Antibody Fv design against a Chloroflexota ATPase domain protein

The target was a histidine kinase/HSP90-like ATPase domain-containing protein from Chloroflexota.

Target sequence (residues cited without a prefix): MSDVIELRVPPKLEHQSVARAAIGVIAGGLSFNYDEIIQLRVAVSEAFEIMLRRVERTSPESAPTEVIIRFKTDTDSIEVLIPGWPSIAGYVASEEEAESQALLESLMDEIMLDGGNEGEPVVRMLKRKEALDD

Starting Fv (prefixes H: and L:, each chain numbered sequentially): VH: EVQLQQSGAELVRAGSSVKMSCKASGYKFTIGPVNWVKQRPGQGLEWIGYIFPPLNLKKYNEKFKGKTTLTVDKSSSTAYMQLRSLTSEDSAVYFCARPEGSTPHSPFAYWGQGTTLTVSS VL: DISMTQGTSSLSARLGDRVTISCRASQDIYNRLNWYQQKPDGTVSLLIYYASNLQSGVPSRFSGSGSGTDYSLTISTLEQEDIATYFCQQSKTRPRTFGGGTKLEIK

Computed backbone of the complex, before any changes:
Amino acid sequence: MSDVIELRVPPKLEHQSVARAAIGVIAGGLSFNYDEIIQLRVAVSEAFEIMLRRVERTSPESAPTEVIIRFKTDTDSIEVLIPGWPSIAGYVASEEEAESQALLESLMDEIMLDGGNEGEPVVRMLKRKEALDD
Amino acid sequence: EVQLQQSGAELVRAGSSVKMSCKASGYKFTIGPVNWVKQRPGQGLEWIGYIFPPLNLKKYNEKFKGKTTLTVDKSSSTAYMQLRSLTSEDSAVYFCARPEGSTPHSPFAYWGQGTTLTVSS
Amino acid sequence: DISMTQGTSSLSARLGDRVTISCRASQDIYNRLNWYQQKPDGTVSLLIYYASNLQSGVPSRFSGSGSGTDYSLTISTLEQEDIATYFCQQSKTRPRTFGGGTKLEIK
């Protein structure tokens, strides 16, 4: 059975640590190993920063006042999703986001950093537990 | 211009090890991972794994764990692949390849010319 | 692992022909499908990414299409320089996996 856990936070850097703590506890409960937990925490922190940059580039009258970070868990995997908002459509990644994309792609088994149409994610990423011979 | 220059062909004995290189130029070495791909005659392409230079982070295809060690020297923009306990099954052309950072889902935009490894008994 | 199947390992066509090479994934890959060309000298280059996007510098006679599990590479008018082996690759998930290749020859 899968669980869904959502954080709803204002898009402020001070709340990044809440998201990072959440993924650490969730991954620990699913017996991810130490390196995997560190990688998940780094990935969630980086995803939070991508979200913040995209909020900053949204006009103030259209910017979201709260964002959701959704964790969907399975026995062997965690999916992290940050839903988009209407005014983000067609967003073009900066040089800083290209480095963030490379980092996330190196840490995660699946990654999507699309421009975010209404109802589509700003970030979707998935990590599976590695085989036992770690 | 982006280039990946690989080391020359190798002829080695079964049971030994070999280390081959992939030198990058014409782009920022730290932006993306360096991937390695194996091609045996008649067997298409297999992804071996990658190394991500900023974190020295390595990920291997399960088929190649134990066979392969990936390393990087950031000061020379060079990635290395070592193969151990060589057998005739390791005879192949080996490519390094890497994405262009902003391209979605990281297709391998740049490829080295390949290094031919021949393992003799 | 997602397996990738190219149904034809070898294909012969005449100059000027329209050629289509197919690729099937074992599960939905959400257009995370890339096409590579390997010339007879062994040189590999990217042709198409994200199922249908043409890589910079690739002639417009190349196109990609498909969705879900079924994808195609089309060469609208075959030229001599298109003699090569063509590989599809999924980039949805790790490990990255390739089709077996389709060797294209001029008859």
């Amino acid at each position: 059975m899968s669980d869904v856990i959502e954080l709803r936070v204002p898009p402020k850097l001070e709340h990044q640590s809440v998201a990072r703590a959440a993924i650490g506890v969730i991954a620990g409960g699913l017996s991810f190993n130490y390196d995997e937990i560190i990688q998940l925490r780094v990935a969630v922190s980086e995803a939070f920063e991508i979200m913040l940059r995209r909020v900053e580039r949204t006009s103030p009258e259209s910017a979201p006042t709260e964002v959701i970070i959704r964790f969907k868990t399975d026995t062997d995997s965690i999916e992290v999703l940050i839903p988009g908002w209407p005014s983000i459509a067609g967003y073009v990644a900066s040089e800083e986001e290209a480095e963030s994309q490379a980092l996330l792609e190196s840490l995660m088994d699946e990654i999507m950093l699309d421009g975010g149409n209404e109802g589509e994610p700003v970030v979707r990423m998935l990590k599976r537990k590695e085989a036992l011979d770690d | 211009e982006v280039q990946l220059q690989q080391s020359g062909a190798e002829l080695v004995r079964a049971g030994s090890s070999v280390k081959m290189s992939c030198k990058a130029s014409g782009y920022k070495f730290t932006i993306g991972p360096v991937n390695w791909v194996k091609q045996r005659p008649g067997q298409g392409l297999e992804w071996i794994g990658y190394i991500f230079p900023p974190l020295n982070l390595k990920k291997y295809n399960e088929k190649f764990k134990g066979k392969t060690t990936l390393t990087v020297d950031k000061s020379s923009s060079t990635a290395y692949m070592q193969l151990r306990s060589l057998t005739s099954e390791d005879s192949a052309v080996y490519f390094c390849a890497r994405p262009e950072g902003s391209t979605p889902h990281s297709p391998f935009a740049y490829w080295g010319q390949g290094t031919t490894l021949t393992v003799s008994s | 692992d997602i397996s990738m199947t190219q149904g034809t390992s070898s294909l012969s066509a005449r100059l000027g022909d329209r050629v289509t090479i197919s690729c099937r994934a074992s599960q939905d890959i959400y257009n995370r499908l890339n096409w590579y060309q390997q010339k007879p000298d062994g040189t590999v280059s990217l042709l198409i990414y994200y199922a249908s996007n043409l890589q910079s510098g690739v002639p417009s006679r190349f196109s990609g299409s498909g969705s879900g599990t079924d994808y195609s590479l089309t060469i609208s008018t075959l030229e001599q320089e298109d003699i090569a082996t063509y590989f599809c690759q999924q980039s949805k998930t790790r490990p990255r996996t390739f089709g077996g290749g389709t060797k294209l020859e001029i008859k």

All structures, and all verdicts on whether a substitution helped binding, hurt it or left it alone, were computed rather than measured.

The first variant, H:L57->V / L:R94->K, scored above the starting design and became the template, the best design so far. In CDR-H2, the shorter valine kept L107 but lost S106. In CDR-L3, lysine retained the hydrogen bonds to the M108 backbone, the D109 backbone and R128, and added one to the E105 backbone. It gave up arginine's salt bridge with D109, which H:K59 took over, and no longer put a positive charge near K127.

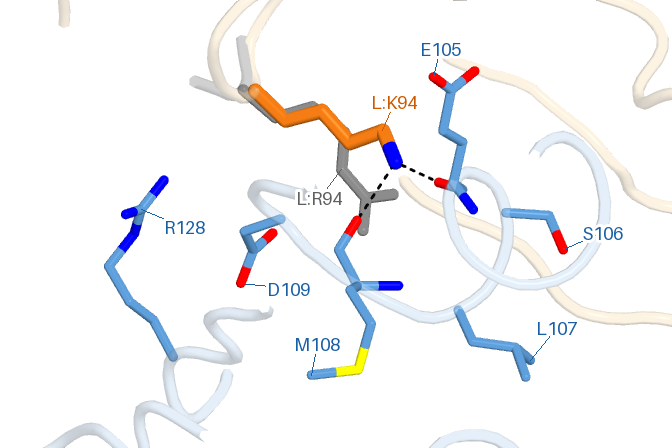
L:R94->K beside E105, M108, D109 and R128, with the old side chain gray, the new one orange and target residues blue. Each close-up shows one of several predicted models, with close polar atoms joined by dashes; only those that persist from model to model count as bonds in the text.

H:F52->E / H:S102->L / L:K94->R scored far below the template and could not be placed reliably on the target. H:F52 in CDR-H2 had rested on L103 and S106, while H:S102 in CDR-H3 only grazed A98. Arginine at L:94 had been workable at the start, so replacing an aromatic ring with a charge beside L103 was a likelier cause, though it was not tested alone.

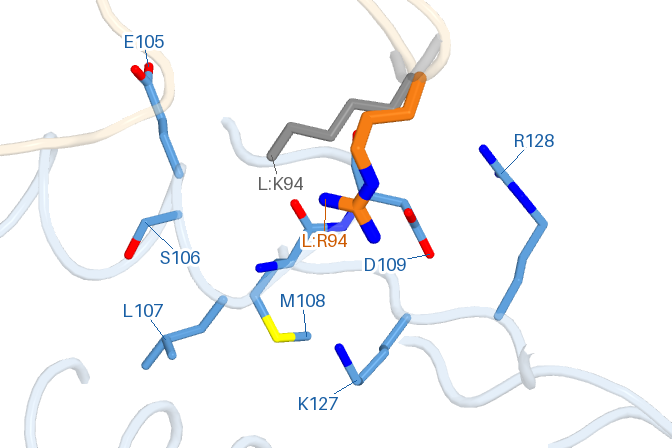
L:K94->R near M108, D109, K127 and R128, with the variant laid onto the template's pose.

H:P99->K was predicted to impair binding. This CDR-H3 proline had no stable contact, whereas lysine packed against E105 and formed a salt bridge with it, and other contacts appeared nearby. These gains did not explain the result; proline may have been holding the loop in shape.

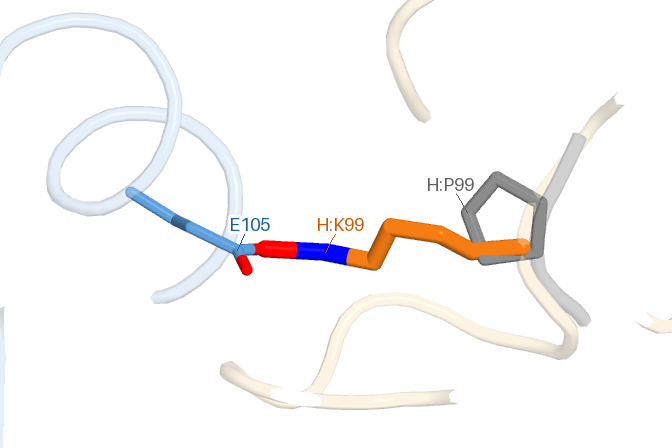
H:P99->K beside E105, with the template laid onto the variant's pose.

With H:S106->G, the design scored below the template. The CDR-H3 serine had hydrogen-bonded to E105, which glycine hardly reached. A small hydroxyl appeared to suit this helix glutamate, and glycine may also have loosened the loop.

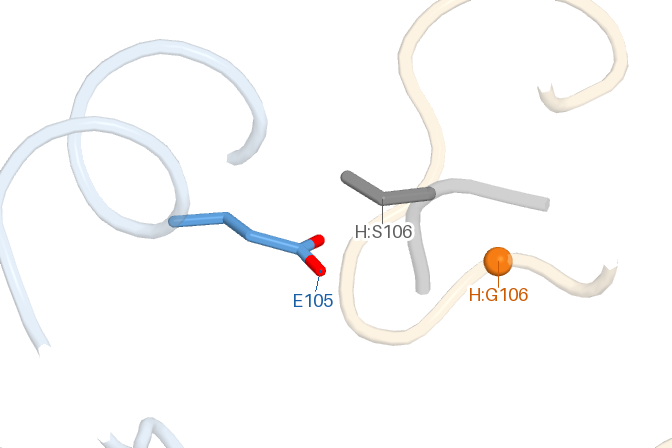
H:S106->G beside E105.

L:I29->V / L:T93->S scored level with the template and was not kept. Neither residue at L:29, in CDR-L1, engaged the target. Serine at L:93, in CDR-L3, reproduced threonine's packing on E110 and its hydrogen bonds to E110 and R128, suggesting that the methyl group was dispensable.

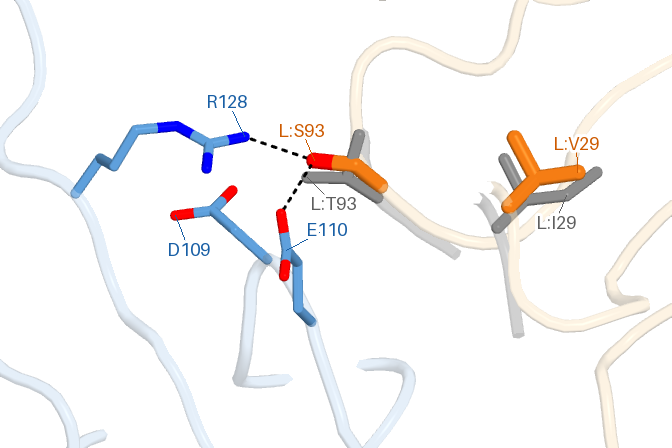
L:I29->V / L:T93->S, with D109, E110 and R128.

The reversion H:V57->L left predicted binding essentially unchanged, and valine stayed. Leucine regained S106 alongside L107, and L:K92 picked up packing on E110. Since either aliphatic residue served here, the first variant's gain probably came from L:K94.

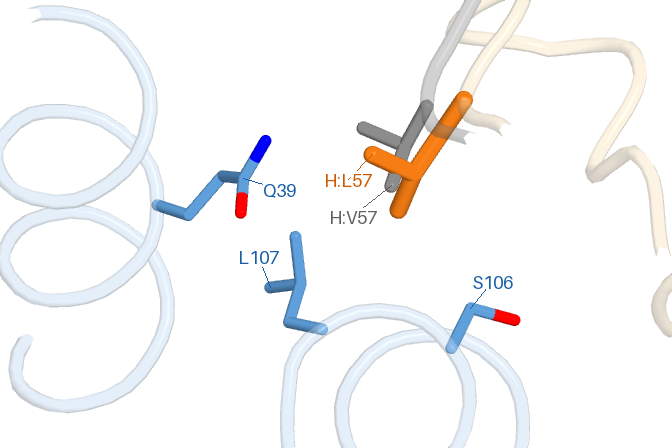
H:V57->L among Q39, S106 and L107.

L:T93->D / L:K94->N was predicted to impair binding severely, and no dependable pose emerged. These CDR-L3 neighbors had tied the binder to the strand at D109 and E110. Aspartate would bring a negative charge to that acidic stretch, and asparagine was probably too short for the backbone carbonyls that lysine reached. Their effects could not be separated.

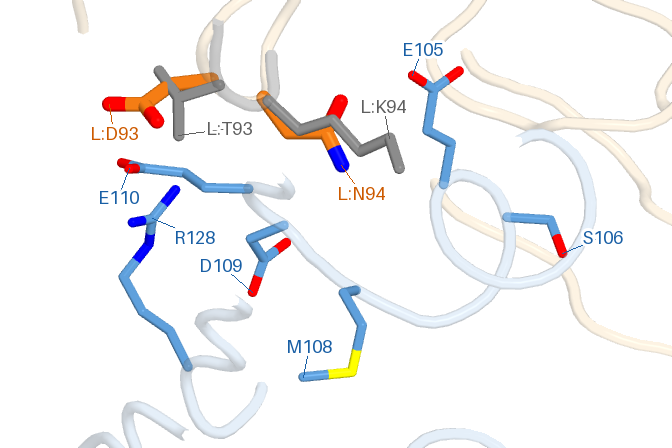
L:T93->D / L:K94->N near M108, D109, E110 and R128, with the variant laid onto the template's pose.

H:K59->H / H:S106->R scored below the template. Arginine replaced the serine hydrogen bond to E105 with a salt bridge and lay along Q101, A102 and E105. In CDR-H2, however, histidine lost lysine's salt bridge and barely met D109. Either that loss or the bulk of arginine may have outweighed the added contacts.

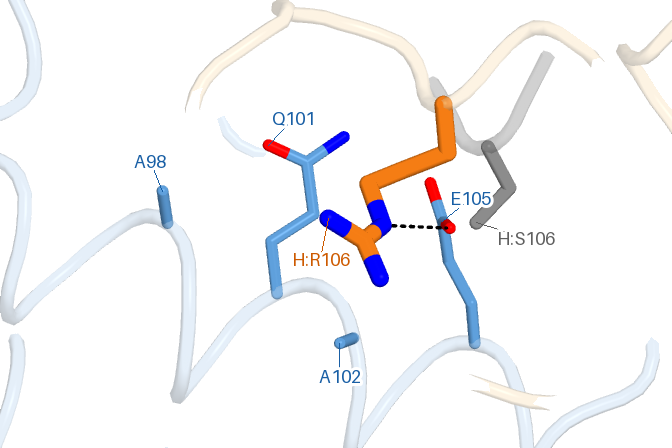
H:S106->R beside A98, Q101, A102 and E105.

H:S102->Y / L:K92->F / L:T93->S was predicted to improve binding, and all three substitutions entered the template. Tyrosine covered A98 and E99, where serine had only brushed A98. In CDR-L3, phenylalanine traded a salt bridge with E110 for packing on E110 and M112, and removed a positive charge near R124. L:S93 kept threonine's contacts and had looked neutral earlier, so one or both aromatic rings probably supplied the gain.

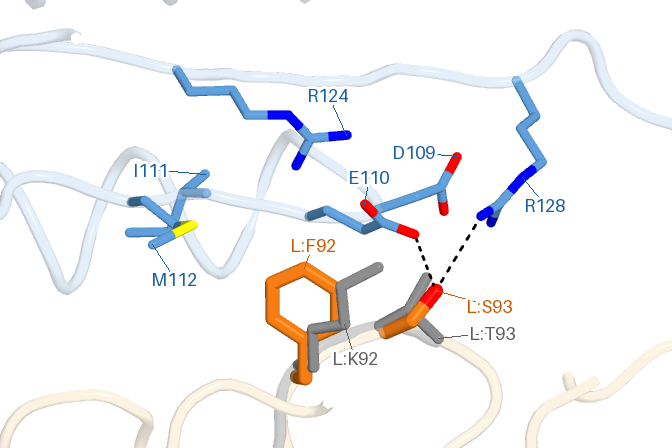
L:K92->F / L:T93->S beside E110, M112, R124 and R128.

H:P33->D made no appreciable difference to predicted binding and was dropped. In CDR-H1, aspartate hydrogen-bonded to S106 where proline had made no lasting contact. The backbone of H:H105 meanwhile lost its bond to E105, so one polar contact may simply have offset another.

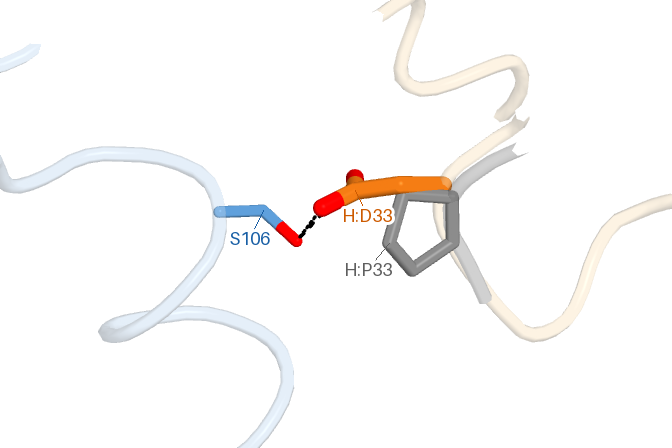
H:P33->D beside S106.

H:F52->L / H:Y102->H / L:K94->W scored far below the template, and the binder shifted on the target. Leucine scarcely reached L103 and S106, and histidine only skimmed A98 and lost E99. Tryptophan kept the backbone bonds with E105 and D109 but lost those to M108 and R128. All three sites weakened together, so none could be blamed alone.

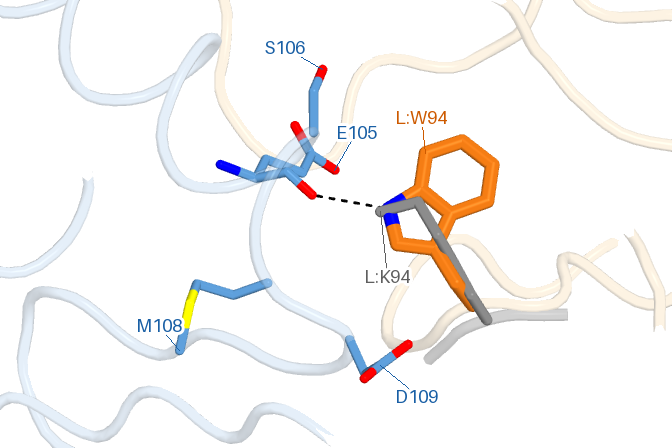
L:K94->W beside E105, S106, M108 and D109.

The single substitution L:S93->G was predicted to impair binding sharply. Glycine lost the hydrogen bonds to E110 and R128 and was left in faint contact with D109 and E110. Given that serine and threonine had behaved alike, the hydroxyl linking these oppositely charged strand residues appeared to be the important feature.

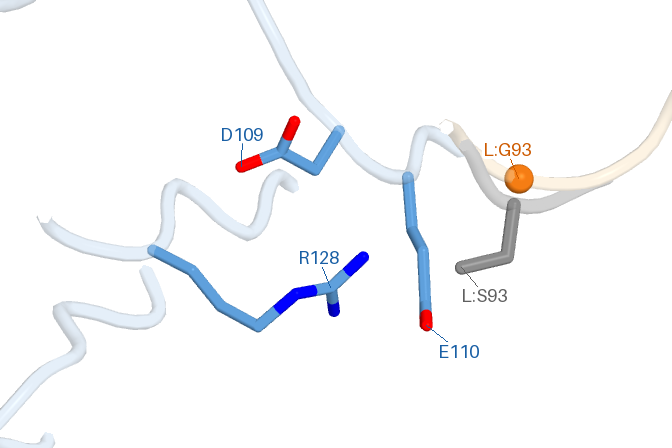
L:S93->G beside D109, E110 and R128.

H:G32->V scored above the template and replaced it. Neither residue at this CDR-H1 position held a contact with the target. Elsewhere, H:L55 in CDR-H2 gained packing on V42 and L107 and a backbone hydrogen bond to Q39, while H:Y102 lost A98. Valine probably acted indirectly, perhaps by stiffening CDR-H1 and repositioning the neighboring loop.

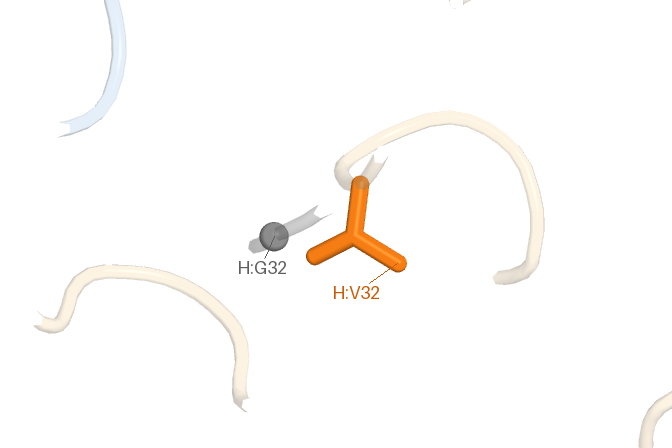
H:G32->V, with no target residue close enough to be drawn.

L:Y50->E / L:S93->N / L:K94->N fell far below the template, with no trustworthy pose. L:Y50 in CDR-L2 had lain just within reach of D114, an unpromising neighbor for glutamate. The asparagines removed both the L:93 hydroxyl and the long L:94 amine, which seemed the likelier problem, although the substitutions were not separated.

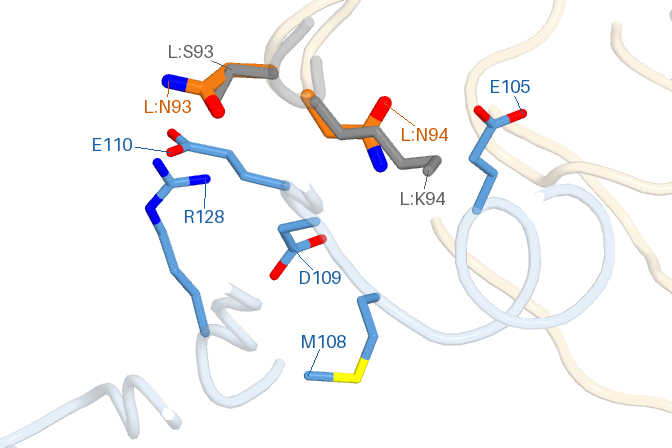
L:S93->N / L:K94->N near M108, D109, E110 and R128, with the variant laid onto the template's pose.

For H:K58->M / L:S93->D, the prediction was strongly impaired binding. The CDR-H2 lysine had only marginal contact with E130, and methionine had none that persisted. Aspartate formed a salt bridge with R128 but set its charge against E110, forfeiting serine's hydrogen bond there. H:L55 also lost Q39 and V42, and H:N56 lost its bond to D35. The repulsion at L:93 was a plausible cause, but a role for H:M58 could not be excluded.

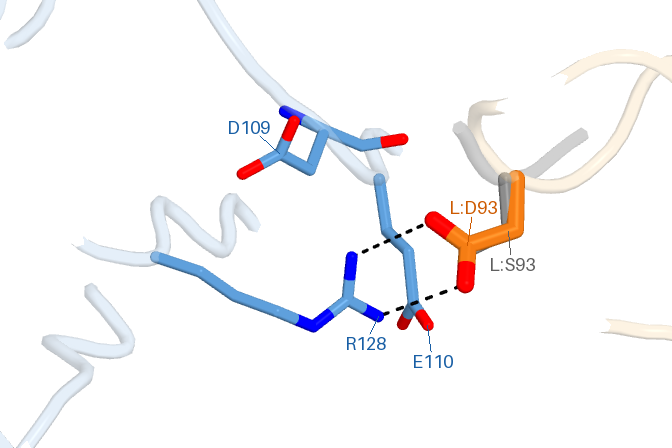
L:S93->D beside D109, E110 and R128.

H:H105->N scored far below the template. In CDR-H3, asparagine kept the backbone hydrogen bond to E105 and added packing there, so the local contacts did not account for the drop. The binder shifted, however: H:F52 left L103, and H:L55 moved onto L103 at the expense of Q39 and V42. The histidine ring may have helped set the binding orientation.

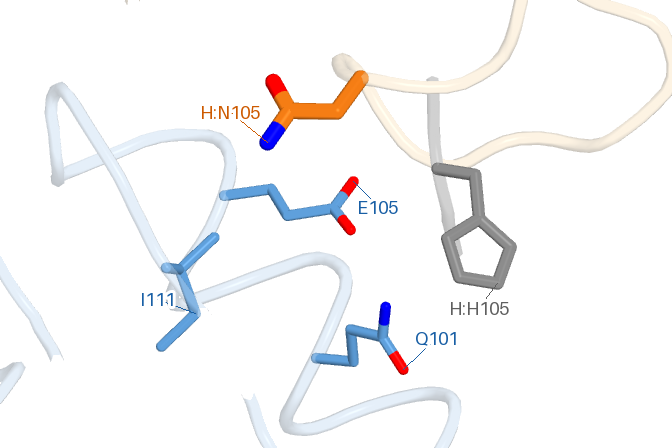
H:H105->N beside Q101, E105 and I111.

The best design carried H:G32->V / H:L57->V / H:S102->Y / L:K92->F / L:T93->S / L:R94->K. It scored far above the starting design, and its interface was predicted with confidence.

Final sequence: VH: EVQLQQSGAELVRAGSSVKMSCKASGYKFTIVPVNWVKQRPGQGLEWIGYIFPPLNVKKYNEKFKGKTTLTVDKSSSTAYMQLRSLTSEDSAVYFCARPEGYTPHSPFAYWGQGTTLTVSS VL: DISMTQGTSSLSARLGDRVTISCRASQDIYNRLNWYQQKPDGTVSLLIYYASNLQSGVPSRFSGSGSGTDYSLTISTLEQEDIATYFCQQSFSKPRTFGGGTKLEIK

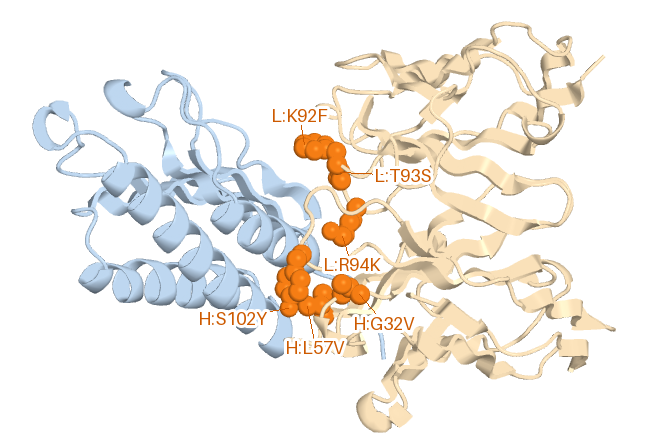
The final complex, with the target pale blue, the binder pale orange and side chains that differ from the start as orange spheres.

Overall, the predictions favored a binder that gripped both the helix from A98 to L107 and the strand after it. At the strand, they favored a small hydroxyl at L:93 for E110 and R128, lysine at L:94 for the E105 and M108 backbone, and lysine at H:59 for D109 and E130. At the helix, H:F52 covered L103 and S106, H:L55 reached L107 and nearby V42, and H:S106 offered a hydroxyl to E105. Aromatic rings at L:92 and H:102, against M112 and E99, were favored as a pair, while H:57 accepted valine or leucine. H:V32, H:P99 and H:H105 seemed to matter through loop shape or orientation.

The predictions argued against glycine at L:93 or H:106, lysine at H:99 and asparagine at H:105. On evidence from combined substitutions, they also disfavored replacing H:F52, an acid or amide at L:93, and asparagine or tryptophan at L:94. Extra salt bridges to E105 or R128 were not enough to improve any variant.